# Minibinder design against a Mus38-like protein

Target, a Mus38-like protein from leotiomyceta (possibly a single domain): MATAQTLAVIDIPGLHHSPSVEDFADSRNVSNGLPQPEEQPEISDTVLKNLGELFVRHDAHGAFGIHLLHAHFQVPEGHVLFGIQVQVSGNSESCWTKPVPAKELTTKPIHGHVFHLQPNGAFVPYEFQEGEAPSNASKVPKAFFQELAEFLHLKNLAGLVALQLLDGPRDRTQTELLVGPQGTLMMDTKDVLGFEPAQITTGWFFQVGEDGIISCKGNDVYAAKKNTHAVFRDSKPLPTVEALKAVLLQEGIIA

Starting binder, 63 residues: HSDDDDEERARLLRTLAFLAKFLAVVLKQLTQGGGKMTDHQKRRAKRLAAQYAEAMVETIEQL

Backbone model:
């Protein structure tokens, strides 16, 4: 039965249309204003339950999850955070999100991947990936985004919770590794050696079981290595996947 | 009478209140923050304000 609730008409750059050059500049400002992960409070179970109900009510849980708003490094001027798929270990793809000159992205189809809610009620992307926005995400009712913006503002969560596209298998946990100022690497946790998962969950998605019960899965975790969560703190450039892989091998993180 | 209609009306009124709040934030940015905004940022803010105003009209029409 049709609903009259299509009133949230705010288009989201990187989801409903291609990002502009100005959206790339705005994304850097967003990213550089984010707190460190250790500064963020835990997201309560009650909040996660309420978010799960909201996501499922709008059938948004298949396209989106949530992400902890946090940053690890400053994005240089003229750059944006861009994720590339790489294979550094095993049979699993990994996502390397790193600063990329925005000029290199102006001629490619690009979509937003992680979105931050602004005080004025607009969602803006601050991480990007190659390709058109997935159709299941761009077709989520705009009422979802309006209700989400209302919830996050009402509960004072706009500085804690980001909206994130889901783009991988949901039957595995991923570990977020800080690769110094060269970005972050999201790897299948089973492929990561020599680290214990940090107690900081950074990504969640929602599911509905056969019994109709909504569950929340914390599927992304931040890596820790004895009072640190960085793979290494050397600022050496990593210009290629081969260089990244070599460092991971040297540090004993992959086999 | 209908409890579903009352709940829907209450929801529309809450949505309208948030649209007005967001519009006010955008208008404040345009009038008080303008010296720090680029021309492009001002155009984006004006477009956003227009979108909020349009959404408010549509919400009112459903009350």
């Amino acid at each position: 039965m049709a609903t009259a609730q299509t009133l949230a008409v705010i288009d989201i750059p990187g989801l409903h249309h291609s990002p502009s050059v100005e959206d790339f500049a705005d994304s850097r400002n967003v990213s550089n204003g984010l707190p460190q992960p250790e500064e963020q409070p835990e997201i309560s179970d009650t909040v996660l339950k309420n978010l799960g109900e909201l996501f499922v009510r709008h059938d948004a849980h298949g396209a989106f999850g949530i992400h902890l708003l946090h940053a690890h490094f400053q994005v240089p001027e003229g750059h944006v955070l861009f994720g590339i798929q790489v294979q550094v270990s095993g049979n699993s793809e990994s996502c390397w999100t790193k600063p990329v000159p925005a000029k290199e992205l102006t001629t490619k189809p690009i979509h937003g991947h992680v979105f931050h809610l602004q005080p004025n009620g607009a969602f803006v992307p601050y991480e990007f990936q190659e390709g058109e926005a997935p159709s299941n995400a761009s077709k989520v009712p705009k009422a979802f985004f309006q209700e989400l913006a209302e919830f996050l503002h009402l509960k004072n969560l706009a500085g804690l919770v980001a909206l994130q596209l889901l783009d991988g298998p949901r039957d595995r946990t991923q570990t977020e590794l800080l690769v110094g100022p060269q970005g972050t690497l999201m790897m299948d946790t089973k492929d990561v050696l020599g680290f214990e998962p940090a107690q900081i969950t950074t990504g969640w998605f929602f599911q509905v079981g056969e019994d109709g019960i909504i569950s929340c899965k914390g599927n992304d975790v931040y890596a820790a290595k004895k009072n640190t969560h960085a793979v290494f703190r050397d600022s050496k450039p990593l210009p290629t996947v081969e260089a990244l892989k070599a460092v991971l091998l040297q540090e004993g993180i992959i086999a | 009478h209908s409890d579903d209609d009352d709940e829907e009306r209450a929801r529309l009124l809450r949505t309208l209140a948030f649209l007005a709040k967001f519009l006010a934030v955008v208008l404040k940015q345009l009038t008080q923050g303008g010296g720090k905004m680029t021309d492009h940022q001002k155009r984006r803010a004006k477009r956003l304000a227009a979108q909020y105003a349009e959404a408010m009209v549509e919400t009112i029409e459903q009350l």

The target site comprised an N-terminal stretch (M1 to H17), helical residues E22 and D26, the P119–A122 segment, and a helix face formed by Q146, A149, E150 and H153. The binder approached it with two helices. Every structure and effect described here was computed, and none was measured.

## Round 1: F18W

Binder F18, in helix 1, lay against target E150. Its replacement ranked better, and W18 entered the baseline, the best design so far. Tryptophan kept E150 and also reached target H153 and L154, probably because its larger ring covered more of that helix.

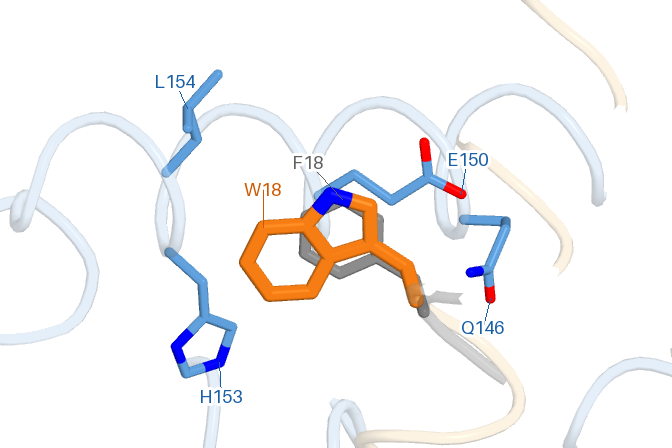
F18W near target Q146, E150, H153 and L154, with the old side chain gray, the new one orange and target residues blue. The close-ups each come from a single predicted structure, whose polar contacts are dashed; only those that persist from model to model count as bonds in the text.

## Round 2: L19K, V25I, Q51L, Y52I

In helix 1, L19 grazed target Q146 and V25 rested on N120. In helix 2, Q51 brushed target I10 and D11, while Y52 hydrogen-bonded to the N120 backbone.

The variant ranked far worse and could not be placed reliably. Isoleucine cannot make tyrosine's hydrogen bond, one possible cause among the four replacements.

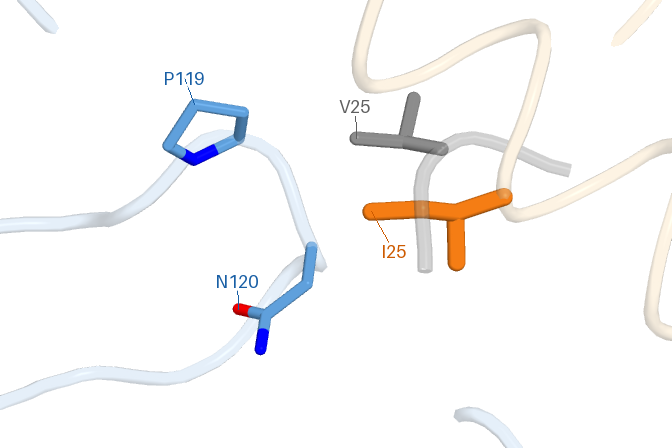
V25I beside target P119 and N120.

## Round 3: F22V, Q29E

Both sat in helix 1: F22 spanned target N120, G121, A149 and H153, and Q29 hydrogen-bonded to N120.

The pair was predicted to stabilize the complex and was kept. V22 retained only N120, while E29 both bonded to and packed against it. Binder W18 gained target Q146 and A149, and T15 gained E150. The smaller valine may have made room for the tryptophan, although it was not tested alone.

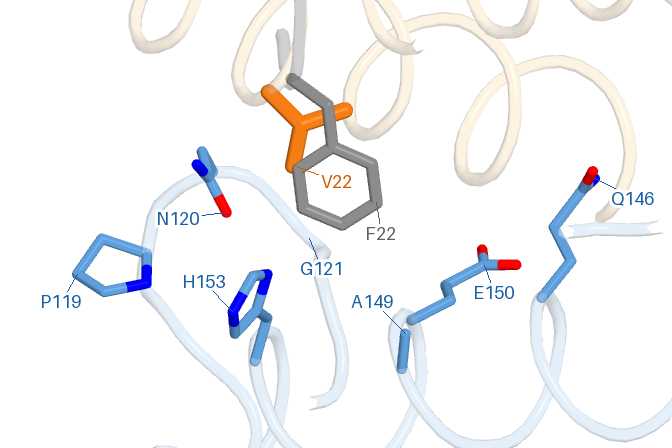
F22V among target N120, G121, A149 and H153.

## Round 4: W18N, T38R, R44N, Y52L

W18 covered the target's Q146–H153 face and hydrogen-bonded to H153, and loop residue T38 touched target E22. In helix 2, R44 formed salt bridges with target D23 and D26, and Y52 bonded to the N120 and G121 backbone.

By the model, this variant was far less likely to bind. No dependable pose emerged, plausibly because aromatic packing and charge pairing were removed together.

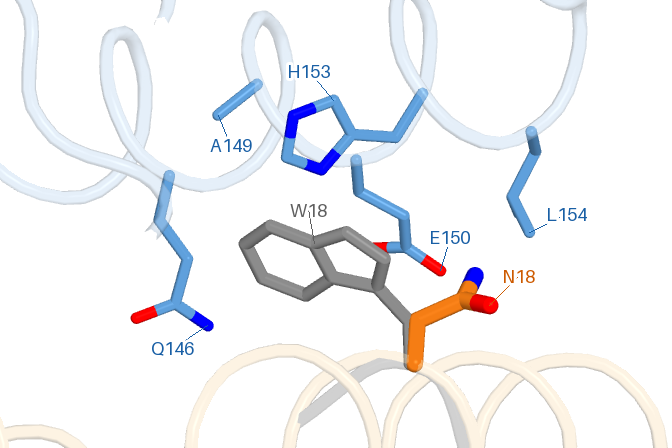
W18N overlaid on the baseline pose, near target Q146, A149, E150 and H153.

## Round 5: V26T, T59V

Binder V26, in helix 1, leaned on target N120, whereas T59, in helix 2, had no lasting contact.

The design ranked better and became the baseline. T26 only skimmed N120, and V59 stayed clear of the target. The pose shifted, bringing V22 against target G121 while Y52 lost its bond to that residue. These contacts did not explain the gain.

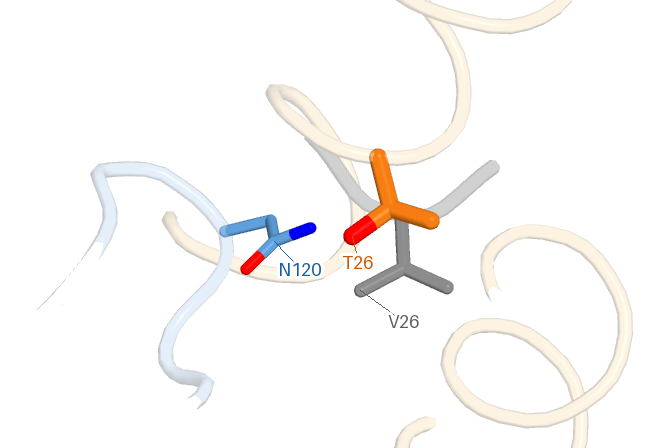
V26T beside target N120.

## Round 6: R11Q, R14N, H40A, L48M

In helix 1, R11 grazed target A2 and R14 had no stable partner. In helix 2, H40 lay on target E22, and L48 brushed N120 and A122.

The model judged this set more likely to bind, so all four were carried forward. M48 settled against target I10, N120 and A122, perhaps helped by its long, flexible side chain. Q11 and N14 made no lasting contacts. A40 largely left target E22, which T38 now hydrogen-bonded, and R44 traded its D26 salt bridge for a bond to the target D11 backbone. No single replacement could be credited.

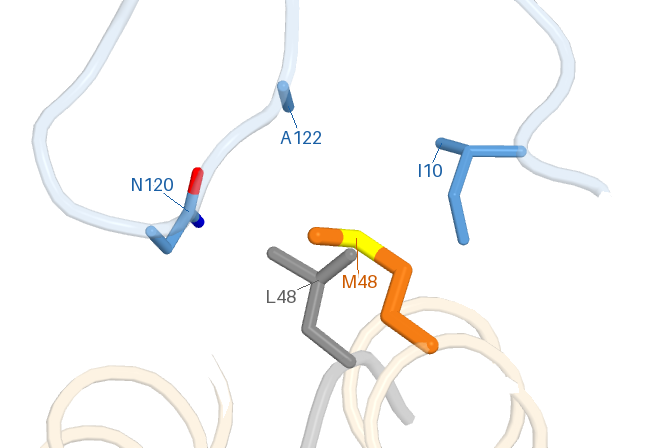
L48M among target I10, N120 and A122.

## Round 7: E8D, W18F

Binder E8, in helix 1, touched target M1, and W18 lay along the target helix, bonded to H153.

A large destabilization of the complex was predicted. D8 lost M1, and in a shifted pose F18 touched target Q5, L7, E150, H153 and L154. The H153 bond disappeared, as did those from T38 and R44. Phenylalanine's smaller ring, which lacks an NH, probably contributed, consistent with round 1.

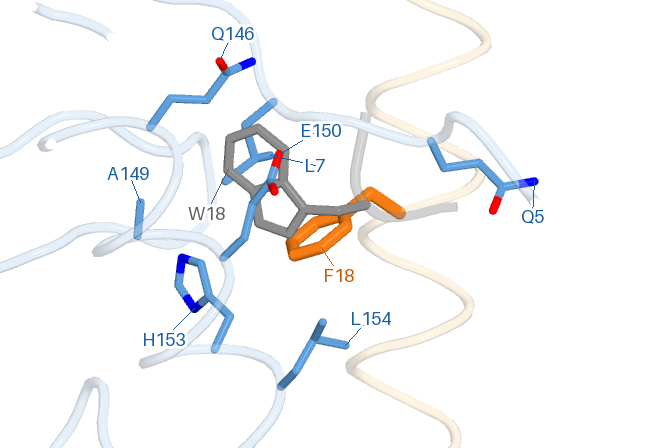
W18F near target Q5, L7, E150, H153 and L154.

## Round 8: E29Q, M48F

E29 hydrogen-bonded to target N120, and M48 nestled among I10, N120 and A122.

These replacements ranked far worse. Q29 hardly reached N120, and F48 kept only I10 and A122. Looser contact with N120 from both helices was a plausible cause, though their shares were unknown.

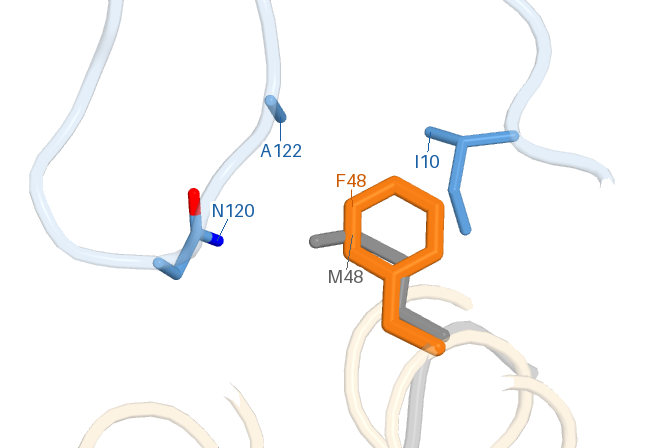
M48F among target I10, N120 and A122.

## Round 9: W18F, R44K, M48L, Y52L

W18 covered the target helix, and R44 engaged target P13 and the D11 backbone. M48 and Y52 both met target I10 and N120, with Y52 also touching A8.

Binding became far less likely, by the model, which found no convincing pose. Each replacement kept some of the old side chain's character, but their combined losses of reach and hydrogen bonding may have been too much.

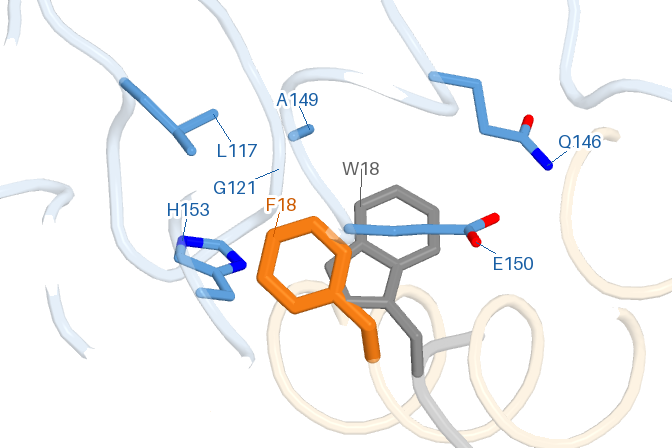
W18F overlaid on the baseline pose, near target Q146, A149, E150 and H153.

## Round 10: Q51F

Q51 ran along target A8, V9 and I10 and hydrogen-bonded to the V9 backbone.

This replacement alone ranked far worse and left the pose uncertain. Exposed backbone favors a polar partner, and a bulky phenyl ring presumably could not stand in for the amide.

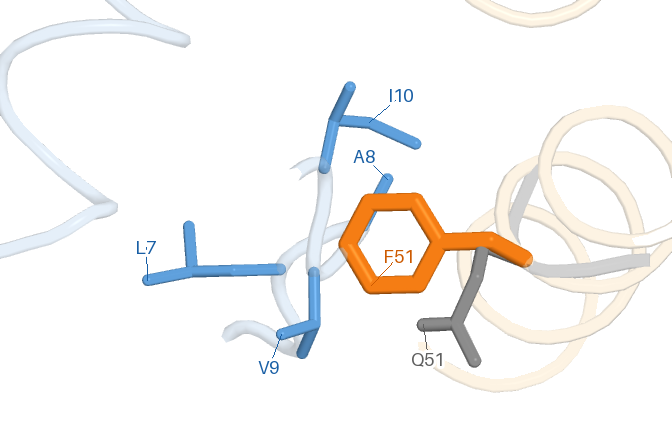
Q51F overlaid on the baseline pose, beside target L7, A8, V9 and I10.

## Round 11: A55G, Q62L

Late in helix 2, A55 touched target A8, and Q62 skimmed Q5 and T6.

The pair was predicted to destabilize the complex greatly. G55 only grazed target L7, and L62 grazed A2 and T3. Binder Q51 lost its V9 bond and Y52 lost target A8. Glycine removes a methyl group and tends to weaken helices, which may have loosened this stretch.

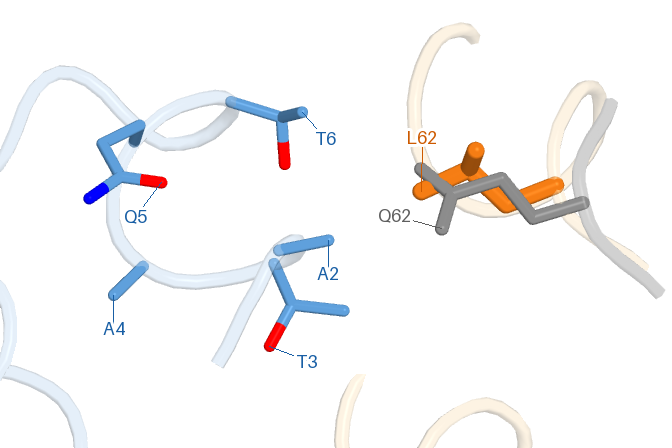
Q62L near target A2, T3, Q5 and T6.

## Round 12: W18F, V22F

W18 lay on the target helix, next to binder V22, which touched target N120 and G121.

Restoring both original phenylalanines ranked far worse. F22 regained target A149 and H153, and R44 recovered its salt bridges, but F18 lacked Q146, A149 and the H153 bond, and T38 lost target E22. A large ring beside a small residue apparently fitted better than two medium rings.

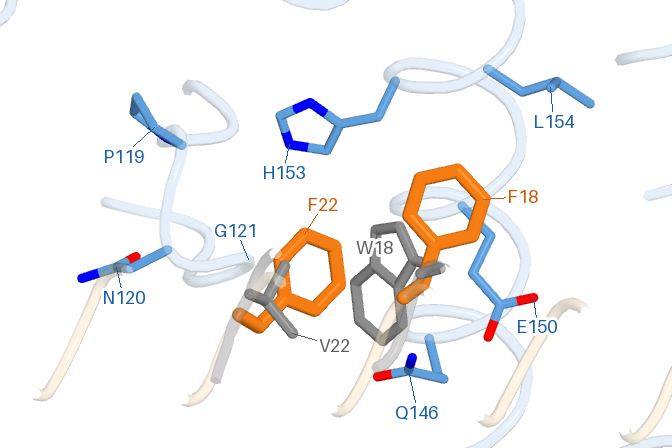
V22F and W18F near target N120, G121, E150 and H153.

## Round 13: V25A, E29K, Y52H, E58L

V25 rested on target P119 and N120, and E29 and Y52 both bonded to N120. E58, in helix 2, touched target T6.

The model rated the variant far less likely to bind and gave it no trustworthy placement. Altering so much around N120 at once, including a charge reversal, was a likely cause.

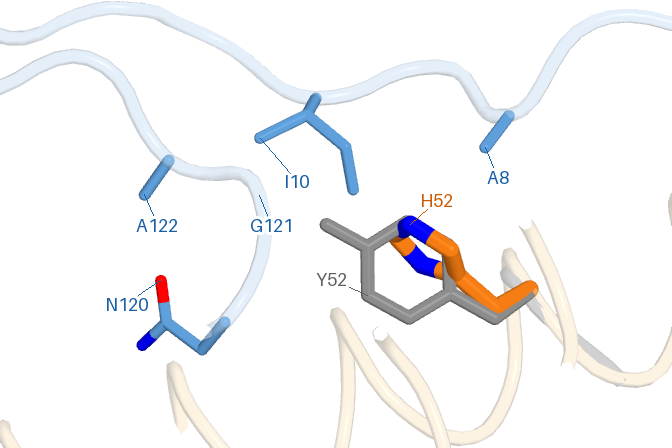
Y52H overlaid on the baseline pose, near target A8, I10 and N120.

## Round 14: E8Y, A40G, Y52F, A55Q

Binder E8 touched target M1, A40 brushed E22, and A55 met A8. Y52 lay on target A8 and I10 while bonding to the N120 backbone.

The combination ranked far worse. Y8 scarcely touched M1, and G40 lost contact. Q55 gained a hydrogen bond to target Q146, but F52 kept only I10 and Q51 lost its V9 bond. The new bond seemingly could not offset the lost backbone bonds.

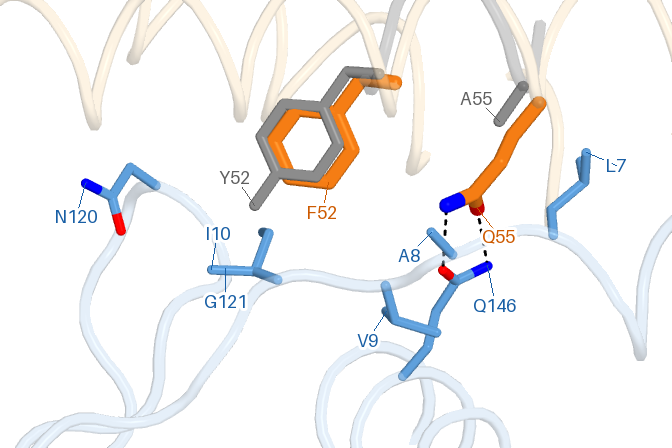
Y52F and A55Q near target A8, I10, N120 and Q146.

## Round 15: Y52I

Y52 linked target A8 and I10 to the N120 backbone.

Replacing it was predicted to destabilize the complex severely. I52 merely grazed N120, and binder V22, T38 and Q41 also lost interactions. Together with the leucine, histidine and phenylalanine variants, this suggested that the position needed both tyrosine's reach and its hydroxyl.

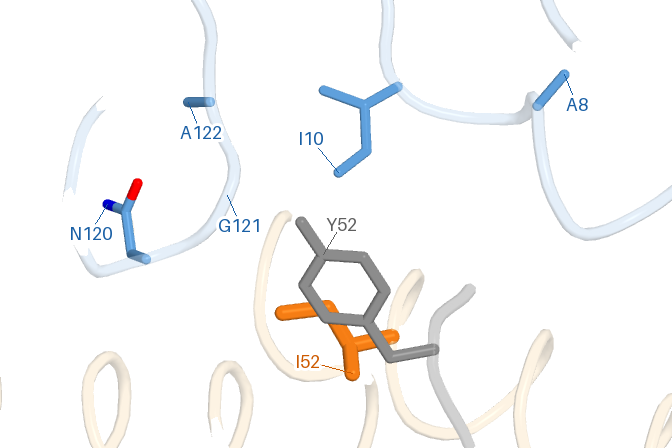
Y52I near target A8, I10 and N120.

## Round 16: T15I

T15, in helix 1, packed against target E150 and hydrogen-bonded to it.

The isoleucine variant ranked far worse. I15 made only glancing contact with E150, probably because a nonpolar side chain offered the carboxylate nothing in place of the hydroxyl.

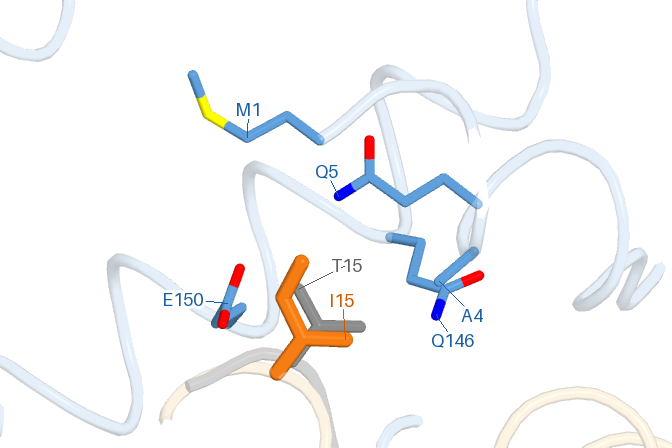
T15I near target Q146 and E150.

## What the predictions favored

The best design came from round 6. It ranked far better than the start, had a confidently predicted interface, and carried R11Q, R14N, F18W, F22V, V26T, Q29E, H40A, L48M and T59V.

Final binder: HSDDDDEERAQLLNTLAWLAKVLAVTLKELTQGGGKMTDAQKRRAKRMAAQYAEAMVEVIEQL

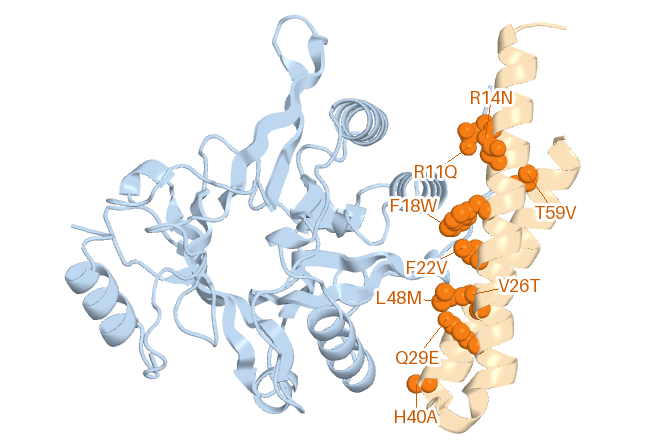
The final complex, with the target pale blue, the binder pale orange and side chains differing from the start as orange spheres.

Single replacements gave the clearest evidence. The predictions favored tryptophan at binder position 18 to cover the target helix and bond to H153, and a small hydroxyl side chain at 15 for target E150. They also favored glutamine at 51 and tyrosine at 52, which bonded to the target backbone at V9 and N120.

Support for other positions came only from combined replacements. Around target N120, the model preferred compact valines at binder 22 and 25, glutamate at 29 and flexible methionine at 48. Binder T38, R44 and A55 added contacts with target E22, D11 and A8, respectively.

The changes to avoid, by these predictions, were shrinking W18, crowding it with a ring at 22, and exchanging the hydrogen-bonding side chains at 15, 51 or 52 for purely hydrophobic ones.